# Editing an antibody against a Bacillus DNA-binding protein

The target, a DNA-binding protein from the Bacillus cereus group (possibly one domain of it): MNIQLEPSDIDVIVETIVGKLYEKLAPQMVELIGDLMQPDELLDKQRVYKEVFNCTATTFEDLYYSRPDFPVFDPGVRPDGSKAKLRFSRKAIEKWIAENGKTRSELF

The starting antibody Fv: VH: QVQLQQSGAELSKPGASVKMSCKASGYTSTSQYIHWIKQRPGQGLEWIGYINIYYGDTEYNQNFKDKATLTADKSSSTAYMELSSLTSEDSAVYYCARLRAGENYWGQGTTLTVSS VL: DIQLTQSPSSLAVSAGDNVTMSCKSSQSVLDILMNVDLLAWYQQKPGQSPKLLIYWASNRYSGVPDRFTGSGSGTDFTLTISRVQVEDLAIYYCHQSARGYTFGGGTKLEIK

Structure prediction before any mutation:
């Protein structure tokens, strides 16, 4: 059985495929764009343990910051030789919490 | 090995102020928090606050917010505590300490006596 | 604010005895994310600065003899000293770092 496609048949097939791809991808694209457009916030260490973890400096240092995978941005040494202040991305920390929370969930 | 060396004993009069020091040496941790703890004669331990020597961030026990002021000099790795408006209730031994699970060290204490 | 209540306030034992002392917190000291109780025990010998014995309820600090044992969870914690020795004469304080920084009132251990 031979099927010949007219140019207008190809256009209909393409539009249908594009439409179905859009319907499946659009919700994921909207979420991704929203995440990319939401501004991050760079925190100092005190704001991290007070605002993100709501814990003491001791608890933060002992349980979270001491972990090798804890997200921190170290700007390094300034031109004058002084060490620049550590910075912490709120988005990176929230992702780290979500990943470790799922890893440590005892109910799943 | 980390050591915390505190300044010598202080004798003061009511109403005055006093400033004591805590010098950290042998530092091996990235943590730079120095805690201050009060112990009156024959009494327990009372947390005053901390300072991060490098960043200068502080936190105070609410009972000491109007009594104690914490400062630091990061170039000398020295924390300072100033006590103001002294009364006989301020007569105590004051410790500086690092209170981490992996790095717990206490200074030898500074005795403050407030007498008329 | 988390209050820590220690009992007894003092006790006297003979060398070689086993002793147990209690620390009760007014609120949980558990860190839920890491499942760790943020409760420590300190020893203060006469004329000395406090020394850390136990952290996270049951972990012995470096150099602490194995006759010192911490146990408990949530709000109820115990320090046990087996085969008490003369040099164990001290005041023992519990301490929490979950919410603020609080010390218990202390338990004084004496040798009869």
């Amino acid at each position: 059985m031979n099927i010949q496609l007219e140019p207008s048949d190809i256009d209909v097939i393409v539009e249908t495929i594009v439409g179905k791809l859009y319907e499946k991808l659009a919700p994921q694209m909207v979420e991704l764009i929203g995440d990319l457009m939401q501004p991050d916030e760079l925190l100092d260490k005190q704001r991290v343990y007070k605002e993100v973890f709501n814990c003491t400096a001791t608890t933060f240092e002992d349980l979270y910051y001491s972990r090798p995978d804890f997200p921190v941005f170290d700007p390094g040494v300034r031109p004058d030789g002084s060490k620049a202040k550590l910075r912490f991305s709120r988005k990176a920390i929230e992702k780290w919490i979500a990943e470790n929370g799922k890893t440590r969930s005892e109910l799943f | 090995q980390v050591q915390l060396q505190q300044s010598g004993a202080e004798l003061s009069k009511p109403g005055a102020s006093v400033k004591m020091s805590c010098k950290a040496s042998g530092y091996t941790s990235t943590s730079q928090y120095i805690h201050w703890i009060k112990q009156r004669p024959g009494q327990g331990l009372e947390w005053i606050g901390y300072i991060n020597i490098y960043y200068g961030d502080t936190e105070y026990n609410q009972n000491f917010k109007d009594k104690a002021t914490l400062t630091a000099d990061k170039s000398s790795s020295t924390a300072y505590m100033e006590l103001s408006s002294l009364t006989s209730e301020d007569s105590a031994v004051y410790y500086c300490a690092r209170l981490r699970a992996g790095e717990n060290y206490w200074g030898q204490g500074t005795t403050l006596t407030v007498s008329s | 604010d988390i209050q820590l209540t220690q009992s007894p306030s003092s006790l006297a034992v003979s060398a070689g005895d086993n002793v147990t002392m209690s620390c009760k917190s007014s609120q949980s000291v558990l860190d839920i994310l890491m499942n760790v109780d943020l409760l420590a025990w300190y020893q203060q010998k006469p004329g000395q600065s406090p020394k850390l014995l136990i952290y996270w309820a049951s972990n012995r600090y470096s150099g602490v003899p194995d006759r010192f044992t911490g146990s408990g969870s949530g709000t109820d914690f115990t320090l046990t000293i087996s085969r008490v020795q003369v040099e164990d004469l001290a005041i023992y304080y519990c301490h929490q770092s979950a919410r603020g920084y609080t010390f218990g009132g202390g338990t004084k251990l004496e040798i009869k």

The site includes a largely helical stretch from target Lys45 to Arg67 and a loop from Ser82 to Leu86. The heavy chain (HC) faces Lys45, Glu61, Asp62 and that loop, while the light chain (LC) covers Thr56 to Thr59, Leu63 and Tyr64. Antibody residues carry HC or LC, and residues without a chain label belong to the target. Numbering is sequential along each chain, not by an antibody scheme.

All structures here, and all verdicts on whether binding rises, falls or holds, are computed rather than measured. Each trial edits the best design so far, called the incumbent.

## Trial 1

What does HC S31Y do in CDR-H1?

It is predicted to stabilize the complex and is carried forward. HC Ser31 only grazes Glu61, whereas the tyrosine packs against Lys45 and Leu86 and hydrogen-bonds to the Leu86 backbone. Nearby, HC Thr30 now rests on Lys83, and HC Tyr55 bonds to the backbone of Lys83 and Ala84. The longer side chain probably helps seat the heavy chain against this loop.

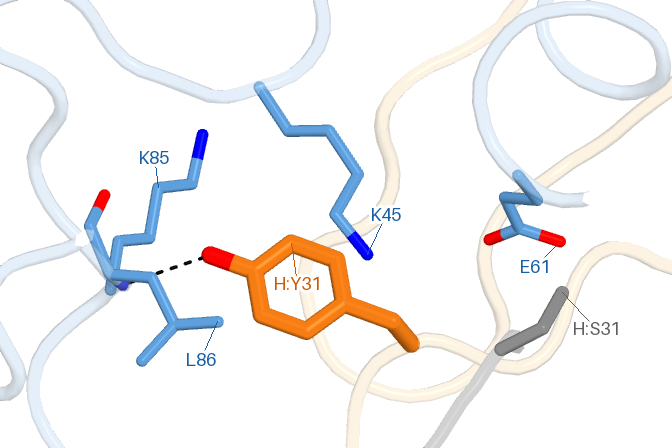
HC S31Y near Lys45, Glu61, Lys85 and Leu86, with the old side chain gray, the new one orange and target residues blue. Throughout, dashed lines are the polar contacts of just the one model drawn; the description keeps to bonds found in a majority of the models.

## Trial 2

How does the complex respond to HC E59H with LC D31F?

The pair is predicted to be very harmful, and the incumbent stays. HC Glu59 only brushes Tyr49 and Lys50, but LC Asp31, in CDR-L1, packs on Leu63 and hydrogen-bonds to Tyr64. Phenylalanine cannot make that bond, which may matter, although the variant has no reliable pose and neither edit is isolated.

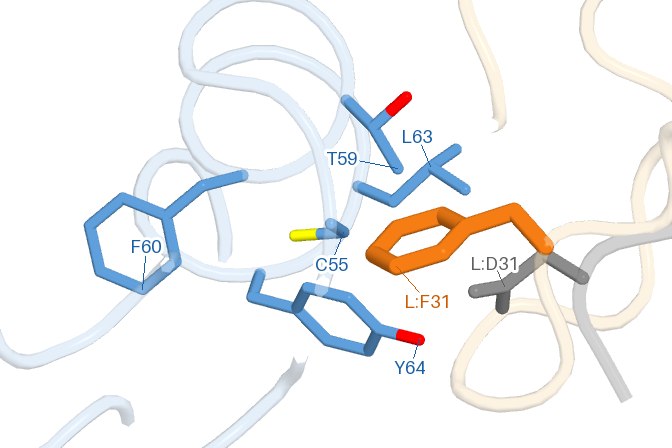
LC D31F laid onto the incumbent's pose, with Cys55, Thr59, Phe60, Leu63 and Tyr64.

## Trial 3

What follows from HC T58D, LC D31F and LC L33I?

Strong destabilization is predicted, so none is kept. In the incumbent, the HC Thr58 backbone bonds to Gln46 and LC Leu33 lies against Phe53 and Tyr64. The variant cannot be placed with confidence. Sharing LC D31F with the previous trial casts suspicion on that edit without proving it responsible.

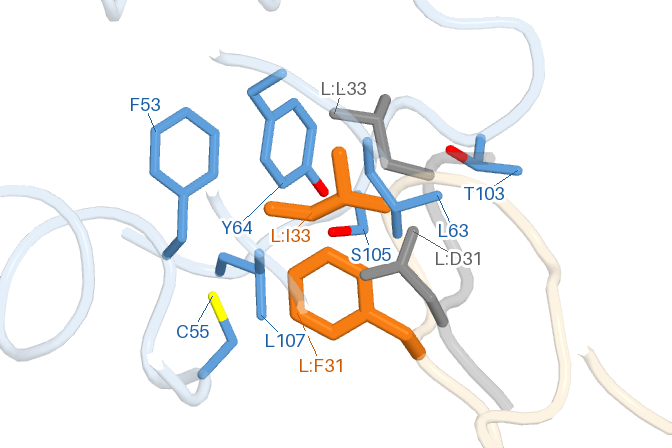
LC L33I and LC D31F among Phe53, Cys55, Leu63, Tyr64 and Leu107.

## Trial 4

What is the effect of HC Y33L, HC Y54E and LC G100Q?

They are predicted to destabilize the complex severely and are dropped. HC Tyr33 packs on Ala57 and Glu61, HC Tyr54 packs on Lys83 and bonds to its backbone, and LC Gly100 scarcely meets Thr56. Glutamate might seem a natural partner for a lysine, but it lacks the ring's broad surface. With no dependable pose, the cause remains open.

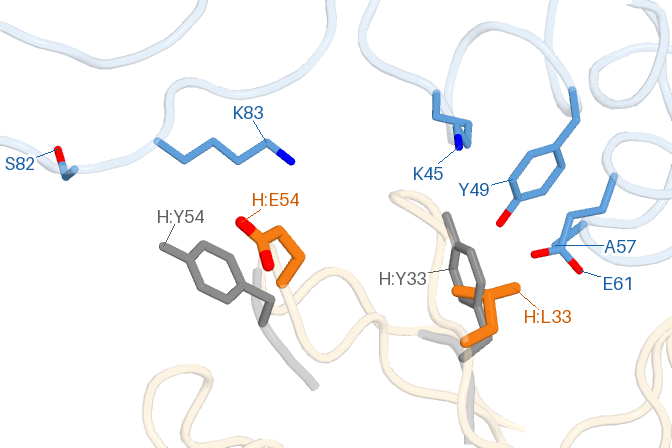
HC Y33L and HC Y54E with Lys45, Tyr49, Ala57, Glu61, Ser82 and Lys83.

## Trial 5

How do LC D31N, LC R99N and LC G100R fare?

This set is predicted to be very harmful, leaving the incumbent in place. LC Arg99 and LC Gly100, in CDR-L3, make only glancing contact around Thr56. Asparagine keeps the shape of LC Asp31 but not its charge, and may be a weaker acceptor for the Tyr64 hydroxyl. That is conjecture, since the pose is uncertain and the edits come together.

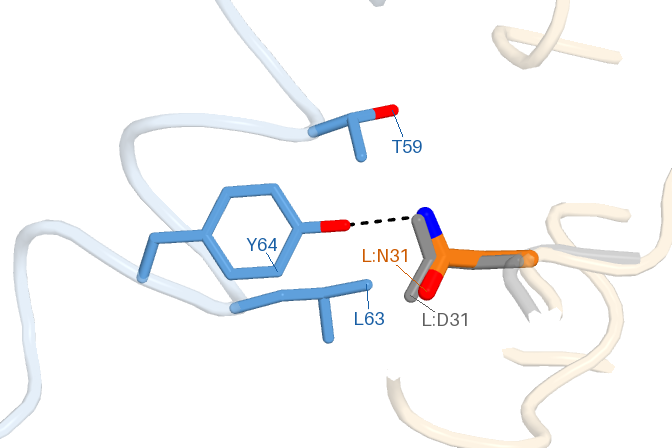
LC D31N beside Thr59, Leu63 and Tyr64.

## Trial 6

What happens with HC Y50F and HC A101I?

Together they are predicted to be helpful, and both join the incumbent. In CDR-H2, HC Phe50 still packs on Ala57 but gives up the hydrogen bond to Tyr49. HC Glu59 takes over that bond and packs on Tyr49 and Lys50.

In CDR-H3, HC Ile101 keeps its backbone bond to Asp62 and adds packing there, while LC Trp56 loses its own. The lost hydroxyl seems dispensable because a neighbor replaces it, but the credit cannot be divided between the edits.

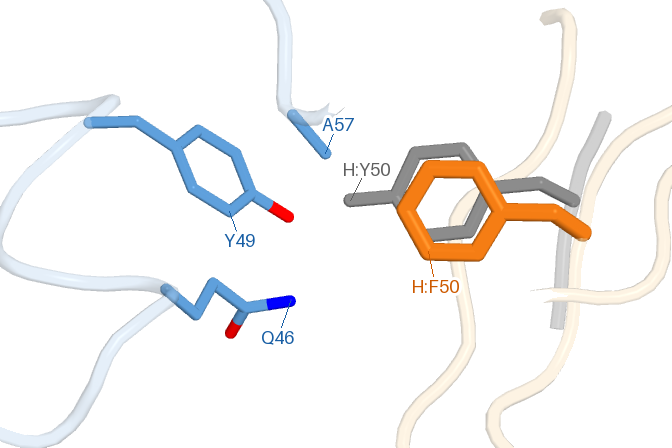
HC Y50F near Gln46, Tyr49 and Ala57.

## Trial 7

What comes of HC Y31M, LC L38Y and LC Y101N?

The computed result is a large destabilization, and the incumbent holds. No trustworthy pose emerges. The edits remove the HC Tyr31 contacts with Lys45 and Leu86, enlarge LC Leu38 where it meets Thr59, and shorten LC Tyr101. That tyrosine packs on Thr56 and Thr58 and bonds to both the side chain and backbone of Thr58, a role asparagine may be too short to fill.

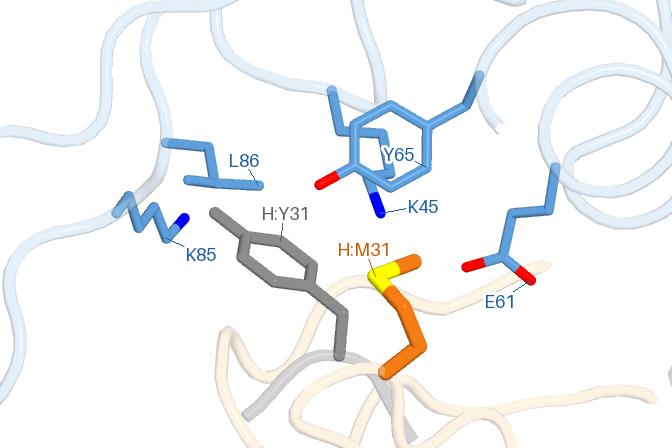
HC Y31M laid onto the incumbent's pose, with Lys45, Glu61, Tyr65, Lys85 and Leu86.

## Trial 8

What does LC R99T do on its own?

It is predicted to be harmless but no improvement, so the incumbent is unchanged. The arginine only skims Asn54 and Thr56, and the threonine only skims Thr56. Neither length nor positive charge appears necessary here.

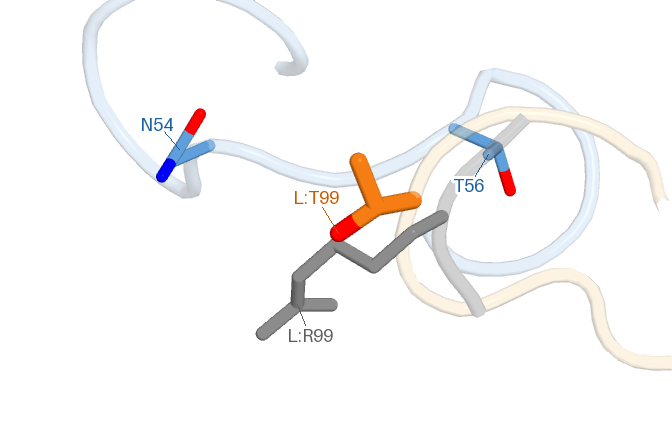
LC R99T next to Asn54 and Thr56.

## Trial 9

How do HC Y31A and HC T58S affect the complex?

They are predicted to destabilize it and are not kept. Threonine and serine at HC 58 both make only faint contact with Gln46. HC Ala31, however, loses the tyrosine's packing on Lys45 and Leu86 and its bond to the Leu86 backbone. HC Tyr55 also loses its bond to Lys83, and HC Asp57 its salt bridge with Lys85. This roughly reverses trial 1, making the missing ring the likelier cause.

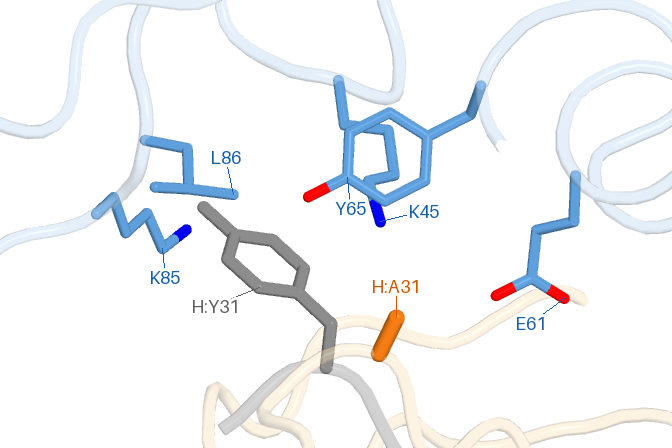
HC Y31A with Lys45, Glu61, Tyr65, Lys85 and Leu86.

## Trial 10

What results from LC L38V, LC R99T and LC G100D?

The trio is predicted to stabilize the complex and becomes the incumbent. LC Val38 retreats from Thr59, and LC Thr99 and LC Asp100 only graze the target around Thr56. The gains lie elsewhere: LC Asp31 packs on Tyr64, LC Trp56 returns to Asp62, and LC Ala98 forms a backbone-to-backbone bond with Thr56.

The light-chain loops may be settling more closely. LC R99T alone was neutral, which points to the other edits or to the combination.

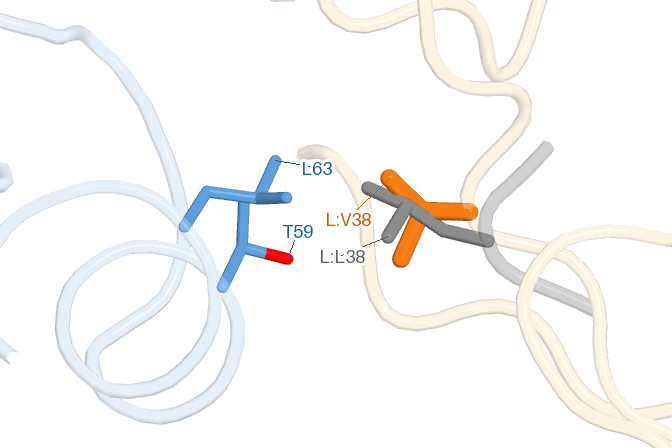
LC L38V near Thr59 and Leu63.

## Trial 11

What do HC L99S, LC D31W and LC T99H bring?

They are predicted to be very harmful, and the incumbent remains. HC 99 hardly reaches Thr58 before or after. LC His99 gains a bond to the Asn54 backbone, and LC Trp31 packs on Cys55, Thr59 and Leu63. But the LC 31 bond to Tyr64 is gone, and LC Leu33 leaves Ile97. Added nonpolar surface may be a poor substitute for the aspartate's specific bond.

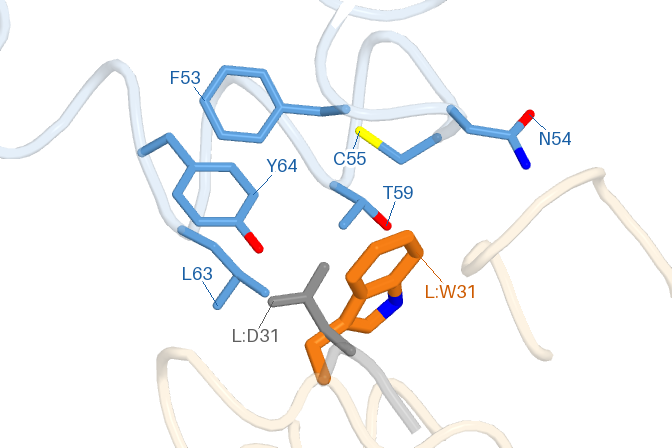
LC D31W among Phe53, Asn54, Cys55, Thr59, Leu63 and Tyr64.

## Trial 12

What is the outcome of HC R100E with LC L33K?

Predicted stability is about the same, so the incumbent stays. HC Arg100 forms salt bridges with Glu61 and Asp62. The glutamate loses these and puts like charge near Glu61, but packs on and bonds to Thr58. HC Arg98 now pairs with Glu61, plausibly compensating, while HC Tyr31 slips off Lys45.

LC Lys33 retains the leucine's packing on Phe53, Tyr64 and Ile97, presumably through its hydrocarbon stem.

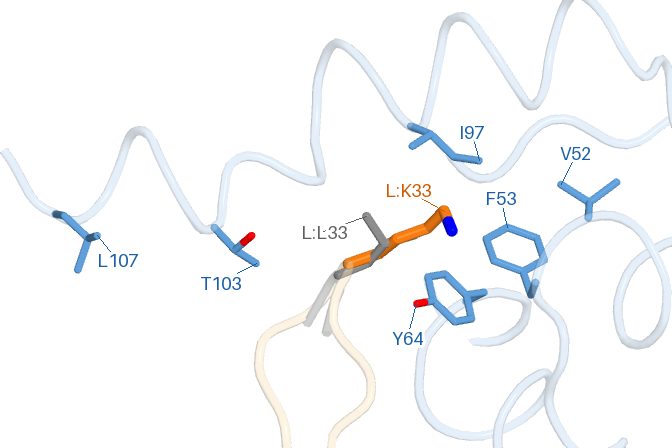
LC L33K with Val52, Phe53, Tyr64, Ile97, Thr103 and Leu107.

## Trial 13

Where do HC Y31S, HC Y33D and LC D100Q leave the design?

The set is predicted to be harmless, without displacing the incumbent. HC Ser31 gives up the contacts with Lys45 and Leu86, HC Asp33 trades packing on Glu61 for a nearby like charge, and LC 100 stays at the fringe of Thr56. The contacts do not explain why this is tolerated. Evidently HC Tyr31 is not indispensable in every background.

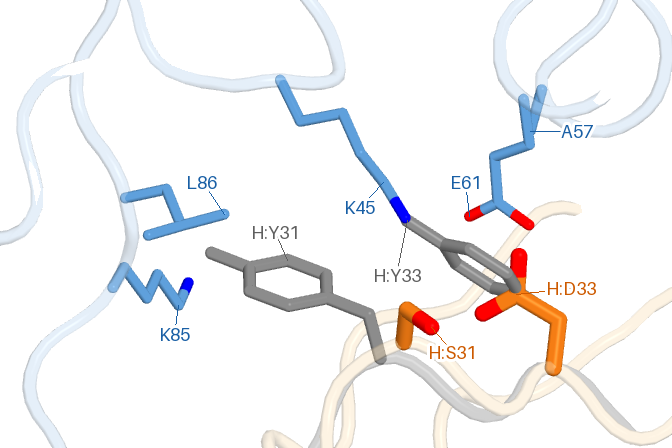
HC Y33D and HC Y31S with Lys45, Ala57, Glu61, Lys85 and Leu86.

## Trial 14

What does HC Q32L change?

It is predicted to leave stability essentially unaltered and is not adopted. Neither side chain makes steady contact with the target, so this CDR-H1 swap from polar to nonpolar probably has little to act on.

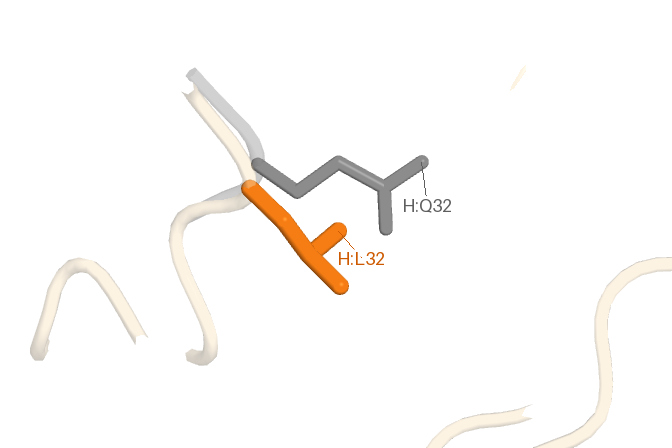
HC Q32L, with no target residue close enough to be drawn.

## Trial 15

How does the design respond to HC R98G, HC R100H and LC V38Q?

It is predicted to be strongly destabilized, and the edits are discarded. LC Gln38 gains hydrogen bonds to Thr59 and Asp62. HC His100 still packs on Glu61 but forms no salt bridges, and HC Thr30 and HC Tyr31 lose contacts with Lys83, Lys45 and Leu86.

HC Arg98 has no steady target contact in the incumbent, yet it stepped in during trial 12. Removing both arginines may leave the acidic patch without a partner, and glycine may also loosen CDR-H3.

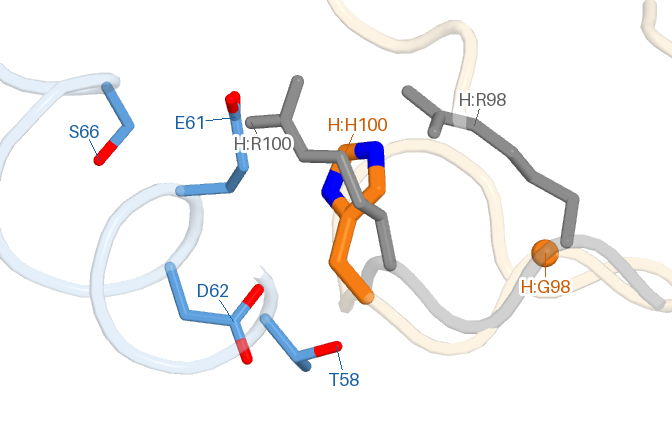
HC R100H and HC R98G near Thr58, Glu61, Asp62 and Ser66.

## Trial 16

What follows from HC Y55E and LC T99S?

The pair is predicted to be harmful, so the incumbent stands. LC 99 remains peripheral. HC Tyr55 packs along Lys83, Ala84 and Lys85 and bonds to the loop's backbone, whereas glutamate merely brushes Lys85 and Leu86. HC Thr30, HC Tyr31 and HC Tyr54 lose loop contacts too, though LC Leu33 gains one with Gly101. Despite its lysines, the loop seems to prefer a tyrosine here to an opposite charge.

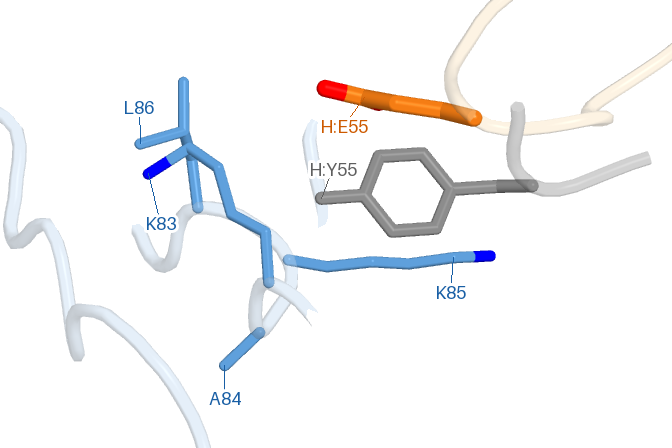
HC Y55E beside Lys83, Ala84, Lys85 and Leu86.

## Trial 17

What is the effect of HC Y33L, LC D31T and LC D100W?

Severe destabilization is predicted, and the incumbent is retained. The edits replace the HC Tyr33 ring on Glu61, remove the LC Asp31 carboxylate that bonds to Tyr64, and add bulk near Thr56. No reliable pose is available to separate these effects, but again a variant without LC Asp31 fares badly.

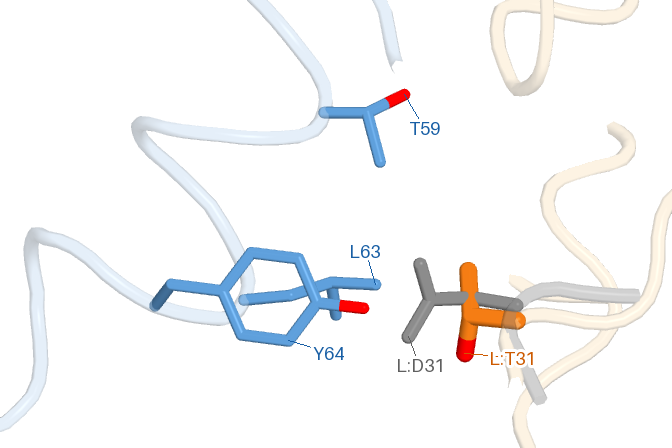
LC D31T near Thr59, Leu63 and Tyr64.

## The best design and what the target wants

The best design comes from trial 10 and carries HC S31Y, Y50F and A101I with LC L38V, R99T and G100D. It has a confidently modelled interface and is predicted to be far more stabilizing than the start.

Its sequence: VH: QVQLQQSGAELSKPGASVKMSCKASGYTSTYQYIHWIKQRPGQGLEWIGFINIYYGDTEYNQNFKDKATLTADKSSSTAYMELSSLTSEDSAVYYCARLRIGENYWGQGTTLTVSS VL: DIQLTQSPSSLAVSAGDNVTMSCKSSQSVLDILMNVDVLAWYQQKPGQSPKLLIYWASNRYSGVPDRFTGSGSGTDFTLTISRVQVEDLAIYYCHQSATDYTFGGGTKLEIK

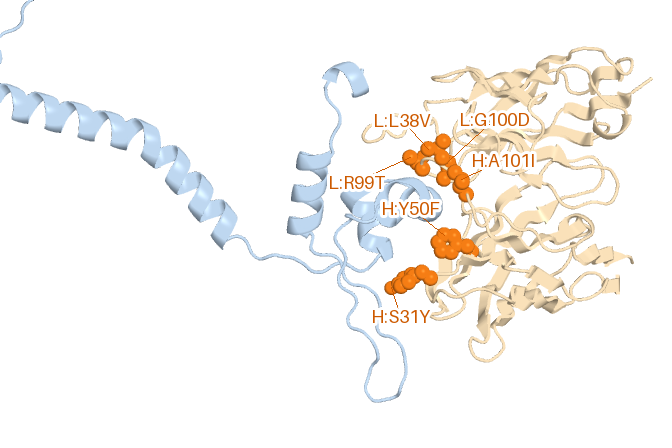
The whole final complex, with the target pale blue, the binder pale orange and side chains that differ from the start as orange spheres.

Against the loop from Lys83 to Leu86, the predictions favor tyrosines at HC 31, 54 and 55, which combine packing with backbone hydrogen bonds. Only HC Tyr31 was credited in isolation, and one combination tolerated its loss. Acids suit HC 57 and 59, where they pair with Lys85 and Lys50. HC Phe50 on Ala57 and HC Ile101 on Asp62 are favored as a pair, and Glu61 appears to want an arginine nearby, at HC 100 or 98.

On the light chain, the predictions favor keeping LC Asp31 against Tyr64, since every variant replacing it fared far worse, though always alongside other edits. Nonpolar surface at LC 33, 34 and 36 covers the patch around Leu63 and Tyr64, while LC Tyr101 and the CDR-L3 backbone hold Thr56 to Thr59. A small side chain at LC 38 accompanies the best result, and LC 99 accepts more than one type.

The predictions argue against trading the loop-facing tyrosines for acids, removing both CDR-H3 arginines, or adding bulk at the expense of an existing hydrogen bond.